# Tuning an antibody against an NfeD-like domain

An arginine sits in a loop of the target, an NfeD-like C-terminal domain-containing protein from Clostridiaceae. The site around it mixes threonines, a proline, a phenylalanine and several acidic side chains. The binder is an antibody Fv, a pair of heavy-chain and light-chain variable domains.

Target sequence: MPLKKFFKKLVLSMEETKDNGYVAAKPGLKDLTGKTGVAKTTLRPAGTAIIDGEPVDVVTLGEFLEAGTAIVVTSVEGMRVIVKEQ

Starting design: VH: QVQLVESGGGVVRPGRSLRLSCAASGFTLIDYEMNWVRQAPGKGLEWVAYISARVGVIYYRDSVKGRFTISRDDSKNTLYLQMNSLRTEDTAVYYCARAEEIEIVPGYYAYRMAVWGLGTTVTVSS VL: DIVMTQSPLSLSVTPGEPASISCRSSQSLLGSKGYNYLDWYLQKPGHSPQLLIYLASNRFSGVPDRFSGSGSGTEYTLKISRVEAEDVGVYYCMQRLHYPLTFGQGTKLEIK

The predicted pose of the binder on its target:
């Protein structure tokens, strides 16, 4: 599932009434906390990871992680999925 | 057909502001890492600011943090650098540059900063 | 900040002769997967920088094969096997491992 499609699906299933103009909360992304995955791109500090078979835009807290690094989601802050090396 | 064109440079006194624009064509700006890099007259290259693809993570060099703001307008496919409280040491040609993904092994990617604009000149003098 | 030091800062080369430019980093640029996060740029007179080599040794599209990059860790080299007149300009190494991104001072290449 493409990342945009994943986010749109979560917004529609949780809070969206019709035009997805608002994301009032971050409930679908918070379900990623604690999940593991792998960096698909270099994370400097942002890039893409595969988590549960899906591409997810991720960010580190400033650390550089190479593509292929095993990662774990430590928190979700707003629309940012924060990861560290596992 | 991929192109970056900077504008908005000029001559200003210290303490004033300028907003630089970087118009992108041939690609969708939000999908790429973007950087501002500057070059003082007769000097080398100096990285200024970074904004990540999609999520918009931002870094600045220390000497401009709090004074400069990188941003983008996806509807205009344009990157910006708002430069406040300008100083004489900010005098430079300013380039925007696009970093792109490059597959390094099957399924895994690194970045390379391959597309550069023509630059716009900022002169800060009293 | 990672300091990038280039040597020499200026070269004067007869056309057809080789040239070599060194770049040293204050910290290793080698990642755990074996990649070196060091790029080379050429800035021709009056032009914006252009990418020559990425990840220490990979030629960018359209860069002639007379350009080659090598090195690992803290020491890197750009070689031009046969310098041509179009190769004049200032060469920069840049590290992409840590922010701030940092460039070497530049090496000016001139034709003798």

Nothing here is measured in a lab: the structures are predicted, and each outcome is a computed judgment of the interface. Residues are numbered sequentially along each chain shown, not by an antibody scheme. Each trial modifies the working design, the best variant so far, and is compared with it.

## Heavy-chain Y to F at position 50, S to R at position 52 and V to T at position 55

What do these substitutions in the CDR-H2 loop do? The variant scores far below the starting design. Originally, heavy-chain Y50 hydrogen-bonds to the backbone of target R44 and rests on P45, while heavy-chain S52 grazes target A46 and heavy-chain V55 leans on target D57. The variant cannot be placed reliably, so its contacts are unknown and no single substitution can be blamed.

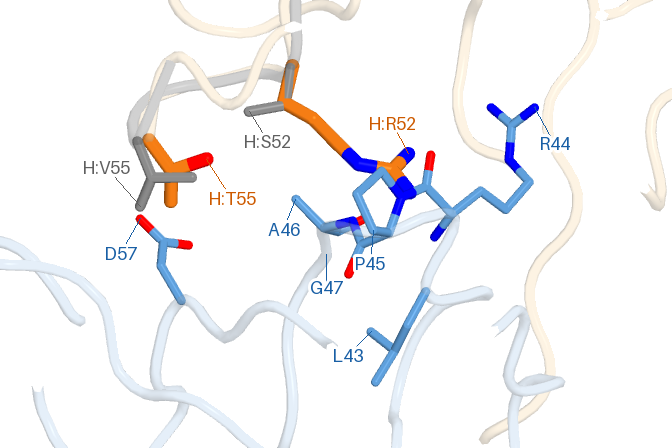
Heavy-chain V to T at position 55 and S to R at position 52, overlaid on the earlier pose near target R44, A46 and D57, with old side chains gray, new ones orange and target residues blue. Throughout, dashed lines are the polar contacts of just the one model drawn; the text goes by what most predictions agree on, which may be fewer bonds.

## Heavy-chain Y to V at position 108

How does a small, branched side chain fare in CDR-H3? It comes out behind in the prediction. The tyrosine covers target A39, K40, A67 and G68, whereas valine reaches only A67. Neighbouring heavy-chain Y109 also loses its backbone hydrogen bond with target T42. Valine is probably too small for this patch.

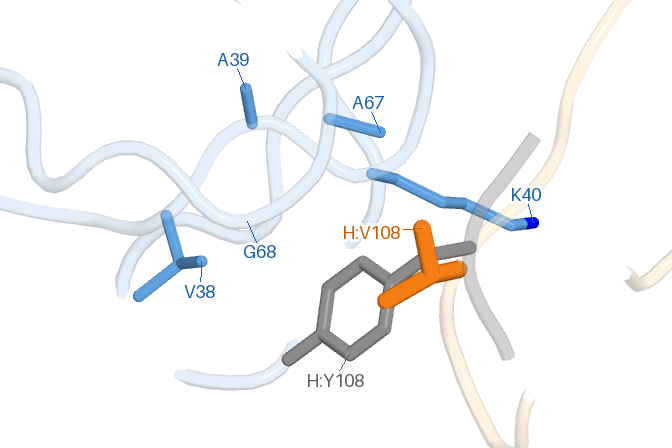
Heavy-chain Y to V at position 108, with target A39, K40, A67 and G68.

## Heavy-chain V to I at position 55 and Y to P at position 111, light-chain S to K at position 32

What happens when both chains change? The trio scores above the starting design and becomes the working design. Light-chain K32 keeps the backbone hydrogen bond to target E66 and trades serine's side-chain bond to it for a salt bridge with target E85.

Heavy-chain I55 lies against target A46, where valine met D57. Heavy-chain P111 only brushes target T42 and R44, giving up the tyrosine's packing on T41, T42 and R44, while heavy-chain E101 gains contact with T41. The new charge pair may help, but its share cannot be separated.

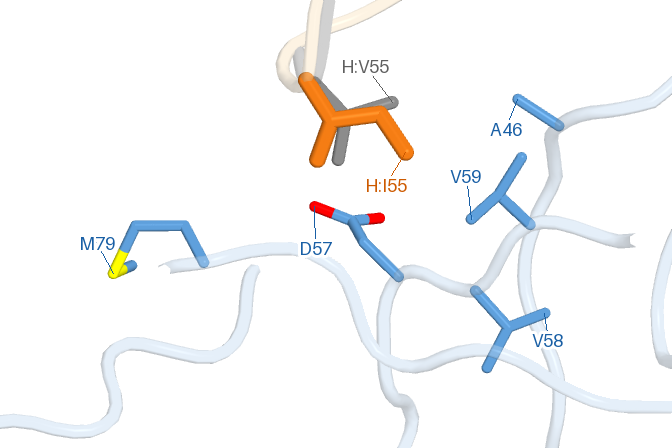
Heavy-chain V to I at position 55 near target A46 and D57, with the old binder overlaid on the new pose.

## Heavy-chain R to F at position 54

Can an aromatic ring replace this CDR-H2 charge? The prediction puts it far behind the working design. Arginine forms a salt bridge with target D57. Phenylalanine touches target D57 and K8 but has no charge to offer, and heavy-chain I55 shifts from target A46 to R80. The missing salt bridge is the likeliest cost.

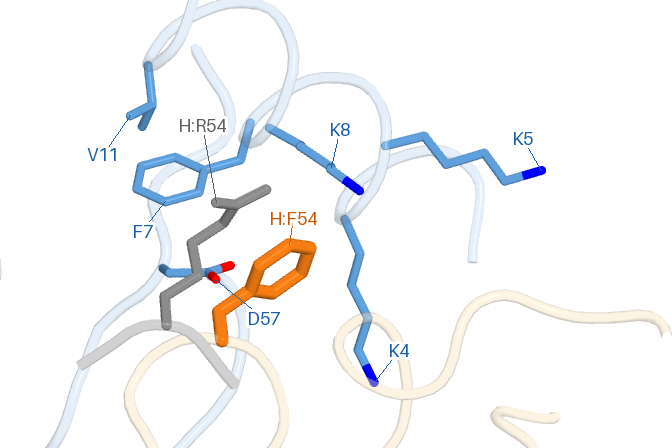
Heavy-chain R to F at position 54, with target K8 and D57.

## Light-chain Y to F at position 35

Does this CDR-L1 hydroxyl matter? The variant scores about level, and the working design keeps its tyrosine. Either ring only skims target E66, so there seems little to gain or lose.

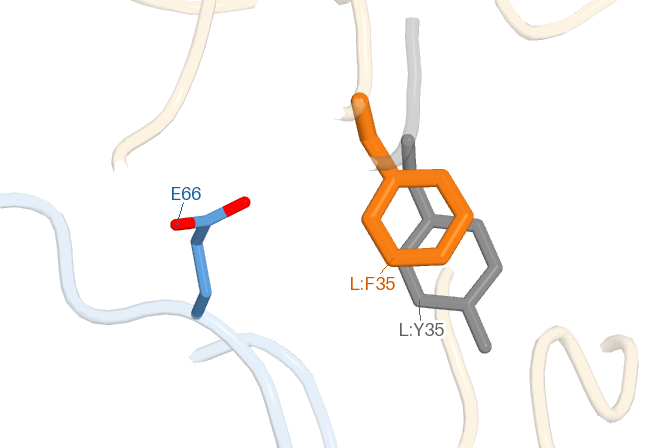
Light-chain Y to F at position 35, beside target E66.

## Heavy-chain R to W at position 54, A to M at position 99 and P to G at position 111

How do these CDR-H2 and CDR-H3 substitutions combine? They score below the working design. Heavy-chain W54 settles against target F7 and K8, abandoning the salt bridge with D57. Heavy-chain position 99 has no lasting target contact either way, and heavy-chain G111 retains only a faint touch on target T42. Losing the charge pair again is a plausible cause, though this trial does not isolate it.

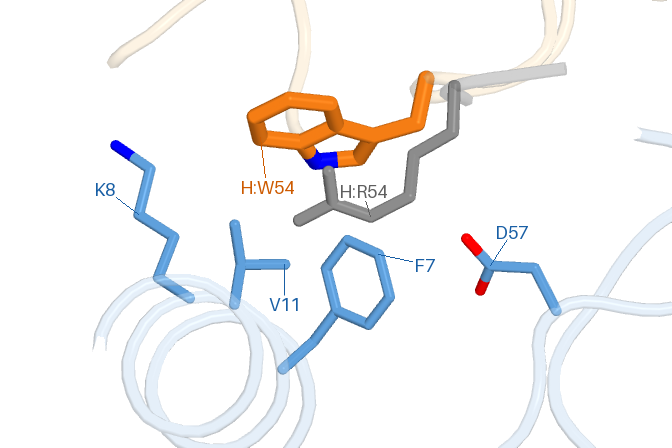
Heavy-chain R to W at position 54, with target F7, K8 and D57.

## Heavy-chain Y to G at position 108

What if this position has no side chain? Glycine comes out behind in the prediction. In the working design the tyrosine spreads across target V38, A39, K40, A67 and G68, while glycine scarcely reaches K40 and A67. New packing elsewhere, including heavy-chain V57 on target A46, apparently cannot make up for the ring.

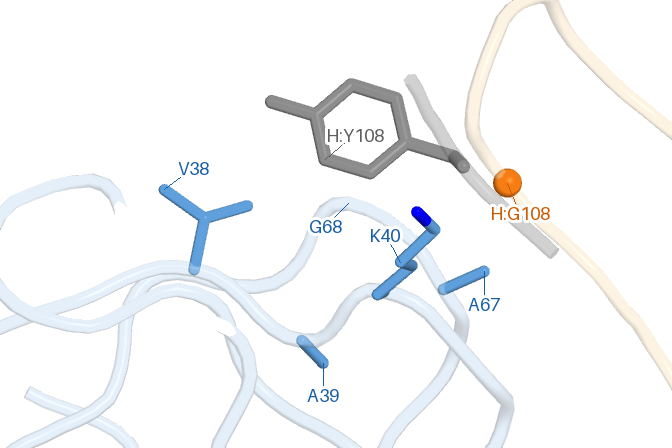
Heavy-chain Y to G at position 108, with target V38, A39, K40, A67 and G68.

## Light-chain L to I at position 97

Does moving a side-chain branch in CDR-L3 register? It does: isoleucine comes out ahead in the prediction and joins the working design. Both isomers press against target F64, a natural partner for a nonpolar side chain. Isoleucine may fit more neatly, but the contacts do not explain the gain.

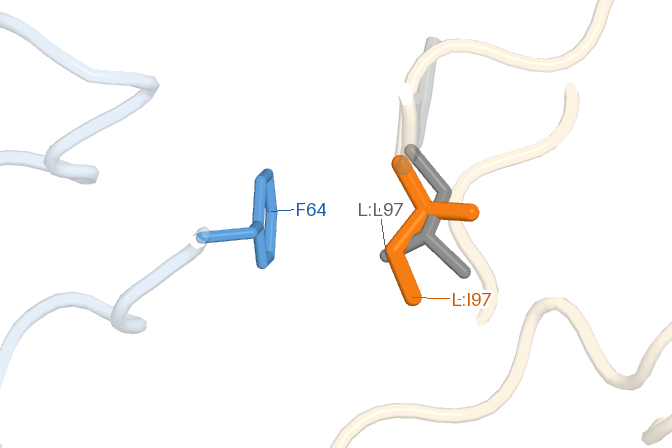
Light-chain L to I at position 97, beside target F64.

## Heavy-chain S to A at position 52 and E to S at position 101, light-chain G to R at position 34

What comes of altering CDR-H2, CDR-H3 and CDR-L1 together? The result scores far below the working design. Heavy-chain E101 touches target L3 and T41 and forms a salt bridge with R44, and serine keeps only the L3 contact. The other substituted positions remain peripheral. Light-chain R96 also closes in on target R44, so that arginine loses an acidic partner and meets a like charge. This may explain the drop, although all the substitutions remain suspects.

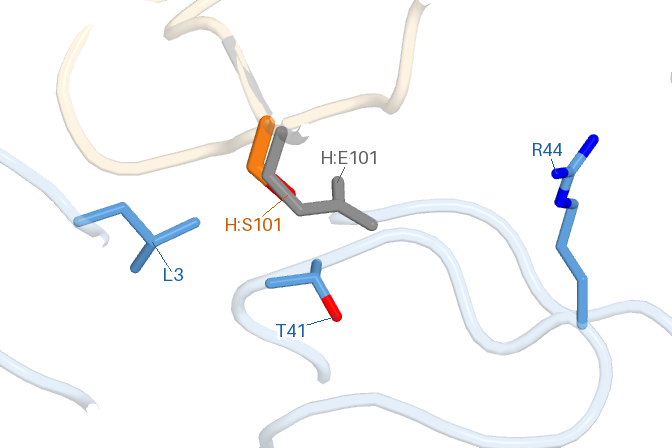
Heavy-chain E to S at position 101, with target L3, T41 and R44.

## Heavy-chain I to W at position 55, E to Q at position 101 and Y to F at position 108

How does the site take a bulkier residue, a neutralized acid and a missing hydroxyl? This set falls far behind in the prediction. Heavy-chain F108 preserves the tyrosine's packing, but heavy-chain Q101 loses the salt bridge with target R44. Heavy-chain W55 leaves target A46 and reaches M79 and R80, while heavy-chain R54 stops packing against target D57. Lost charge, added bulk or both could be responsible.

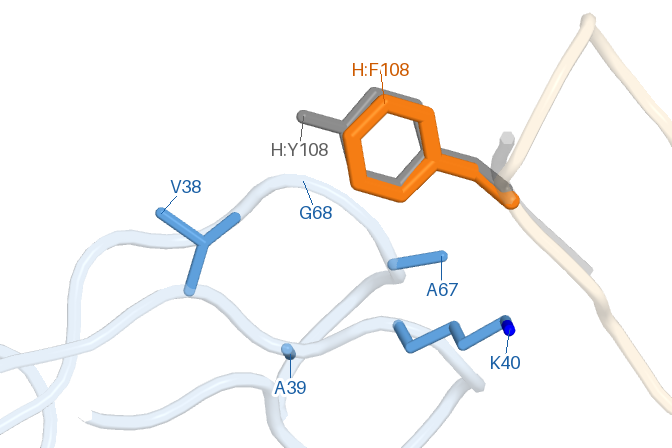
Heavy-chain Y to F at position 108, with target V38, A39, K40, A67 and G68.

## Light-chain K to R at position 32

Does it matter which basic residue sits here? The two come out roughly even, and lysine stays. Each makes a backbone hydrogen bond to target E66 and a salt bridge with E85, suggesting that either long, positive side chain serves.

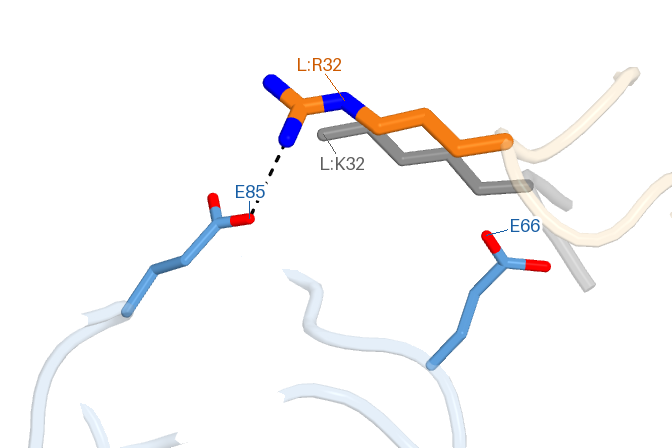
Light-chain K to R at position 32, with target E66 and E85.

## Light-chain K to F at position 33, Y to N at position 35 and Y to I at position 37

What does a broader reworking of CDR-L1 bring? It scores below the working design. Light-chain F33 adds contact with target T69 but drops the lysine's hydrogen bonds to E66 and G68. Light-chain N35 gains a hydrogen bond to target E66, while light-chain I37 loses the tyrosine's bond to E66 and its packing against target F64. The whole pose shifts too, so the cause is hard to localize.

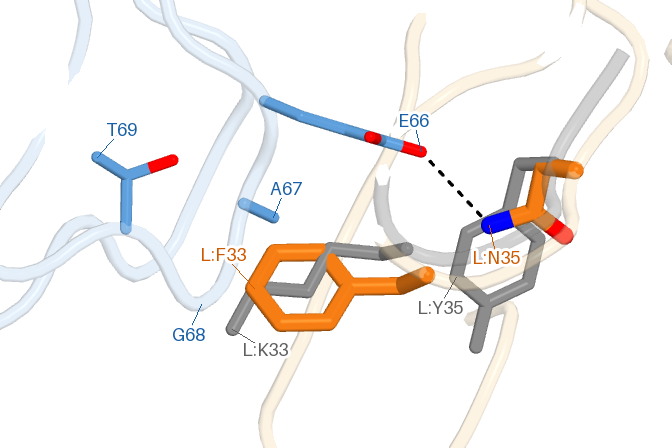
Light-chain K to F at position 33 and Y to N at position 35, with target E66, G68 and T69.

## Heavy-chain Y to R at position 109

Can arginine stand in for this CDR-H3 tyrosine? The prediction places it behind. The backbone-to-backbone hydrogen bonds with target K40 and T42 survive, but the ring's packing against target M1, L3, K40 and T41 disappears, as does a hydrogen bond to M1. The side chain seems to matter even where the backbone does the pairing.

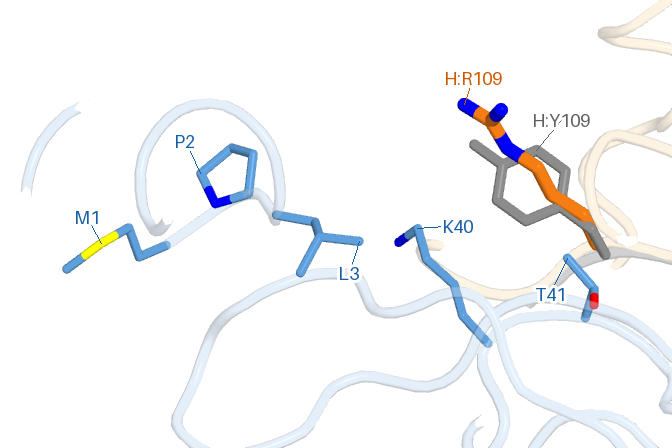
Heavy-chain Y to R at position 109, with target M1, L3, K40 and T41.

## Heavy-chain Y to W at position 108

What about a larger ring? Tryptophan scores on a par with tyrosine, which is retained. It holds target A67 and G68 but releases V38, A39 and K40, while heavy-chain Y32 picks up target K4. Given the valine and glycine results, aromatic bulk may count for more than the exact footprint.

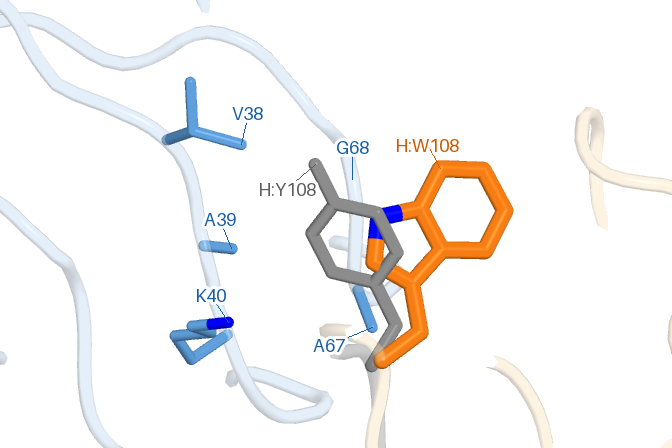
Heavy-chain Y to W at position 108, with target V38, A39, K40, A67 and G68.

## Light-chain G to P at position 34

How does CDR-L1 respond to a stiffer residue? Proline scores below the working design. Glycine's glancing contact with target E66 goes, and heavy-chain E101 and Y109 both lose target L3. With so little direct contact at stake, the loop may need a backbone shape that glycine allows.

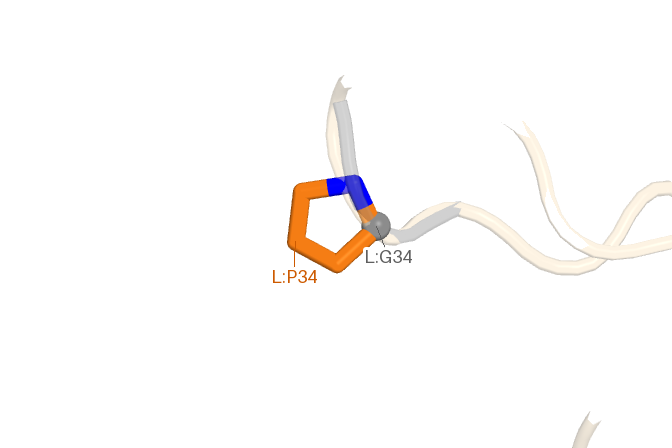
Light-chain G to P at position 34, with no target residue near enough to draw.

## Light-chain Y to L at position 99

What follows from exchanging a ring for leucine in CDR-L3? The variant comes out ahead in the prediction and is carried forward. In the working design, the tyrosine only grazes target R44. Leucine lightly touches target R44 and P45, and heavy-chain V57 loses its packing against P45. These contacts offer no clear reason for the improvement.

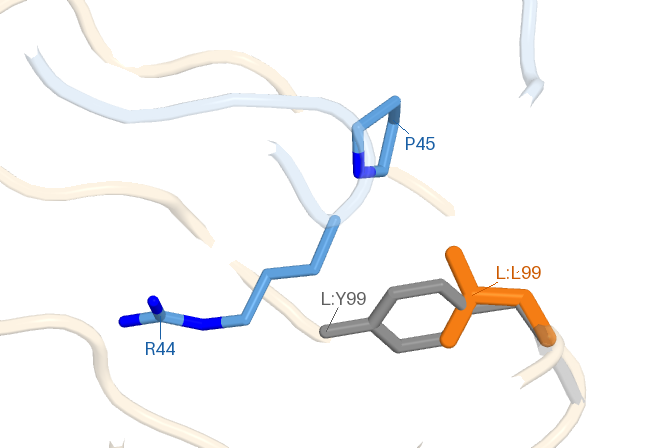
Light-chain Y to L at position 99 near target R44 and P45, with the old binder overlaid on the new pose.

## The final design

The best design overall scores far above the start. Its heavy-chain substitutions are V to I at position 55 and Y to P at position 111. Its light-chain substitutions are S to K at position 32, L to I at position 97 and Y to L at position 99.

Final sequence: VH: QVQLVESGGGVVRPGRSLRLSCAASGFTLIDYEMNWVRQAPGKGLEWVAYISARIGVIYYRDSVKGRFTISRDDSKNTLYLQMNSLRTEDTAVYYCARAEEIEIVPGYYAPRMAVWGLGTTVTVSS VL: DIVMTQSPLSLSVTPGEPASISCRSSQSLLGKKGYNYLDWYLQKPGHSPQLLIYLASNRFSGVPDRFSGSGSGTEYTLKISRVEAEDVGVYYCMQRIHLPLTFGQGTKLEIK

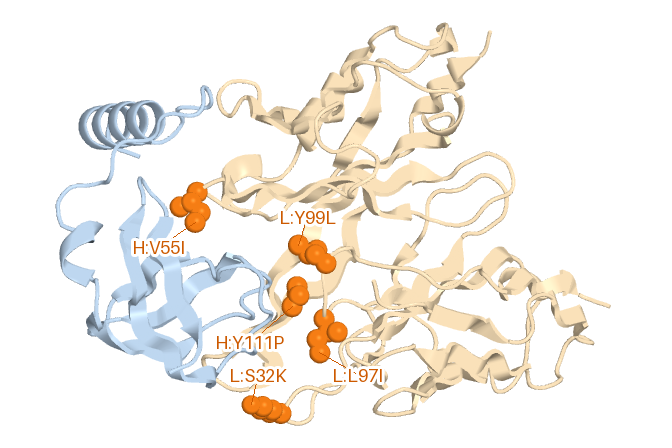
The final complex, with the target pale blue, the binder pale orange and side chains that differ from the start as orange spheres.

## What this target wants

The predictions favor matched charges. Heavy-chain E33 and E101 pair with target R44, heavy-chain R54 with target D57, and lysine or arginine at light-chain position 32 with target E85. Only R54 has its charge removed in isolation, at a large predicted cost.

They also favor aromatic bulk in CDR-H3: tyrosine or tryptophan at heavy-chain position 108, over target A67 and G68, and tyrosine at heavy-chain position 109, whose backbone pairs with target K40 and T42. Light-chain K33 and Y37 supply hydrogen bonds to target E66. In CDR-L3, the preference is for light-chain I97 against target F64 and light-chain L99 near target R44 and P45.

The predictions argue against uncharged rings at heavy-chain position 54, small residues at heavy-chain position 108, arginine at heavy-chain position 109 and proline at light-chain position 34. Neutralizing heavy-chain E101 also looks unfavorable, though that evidence comes only from combined substitutions.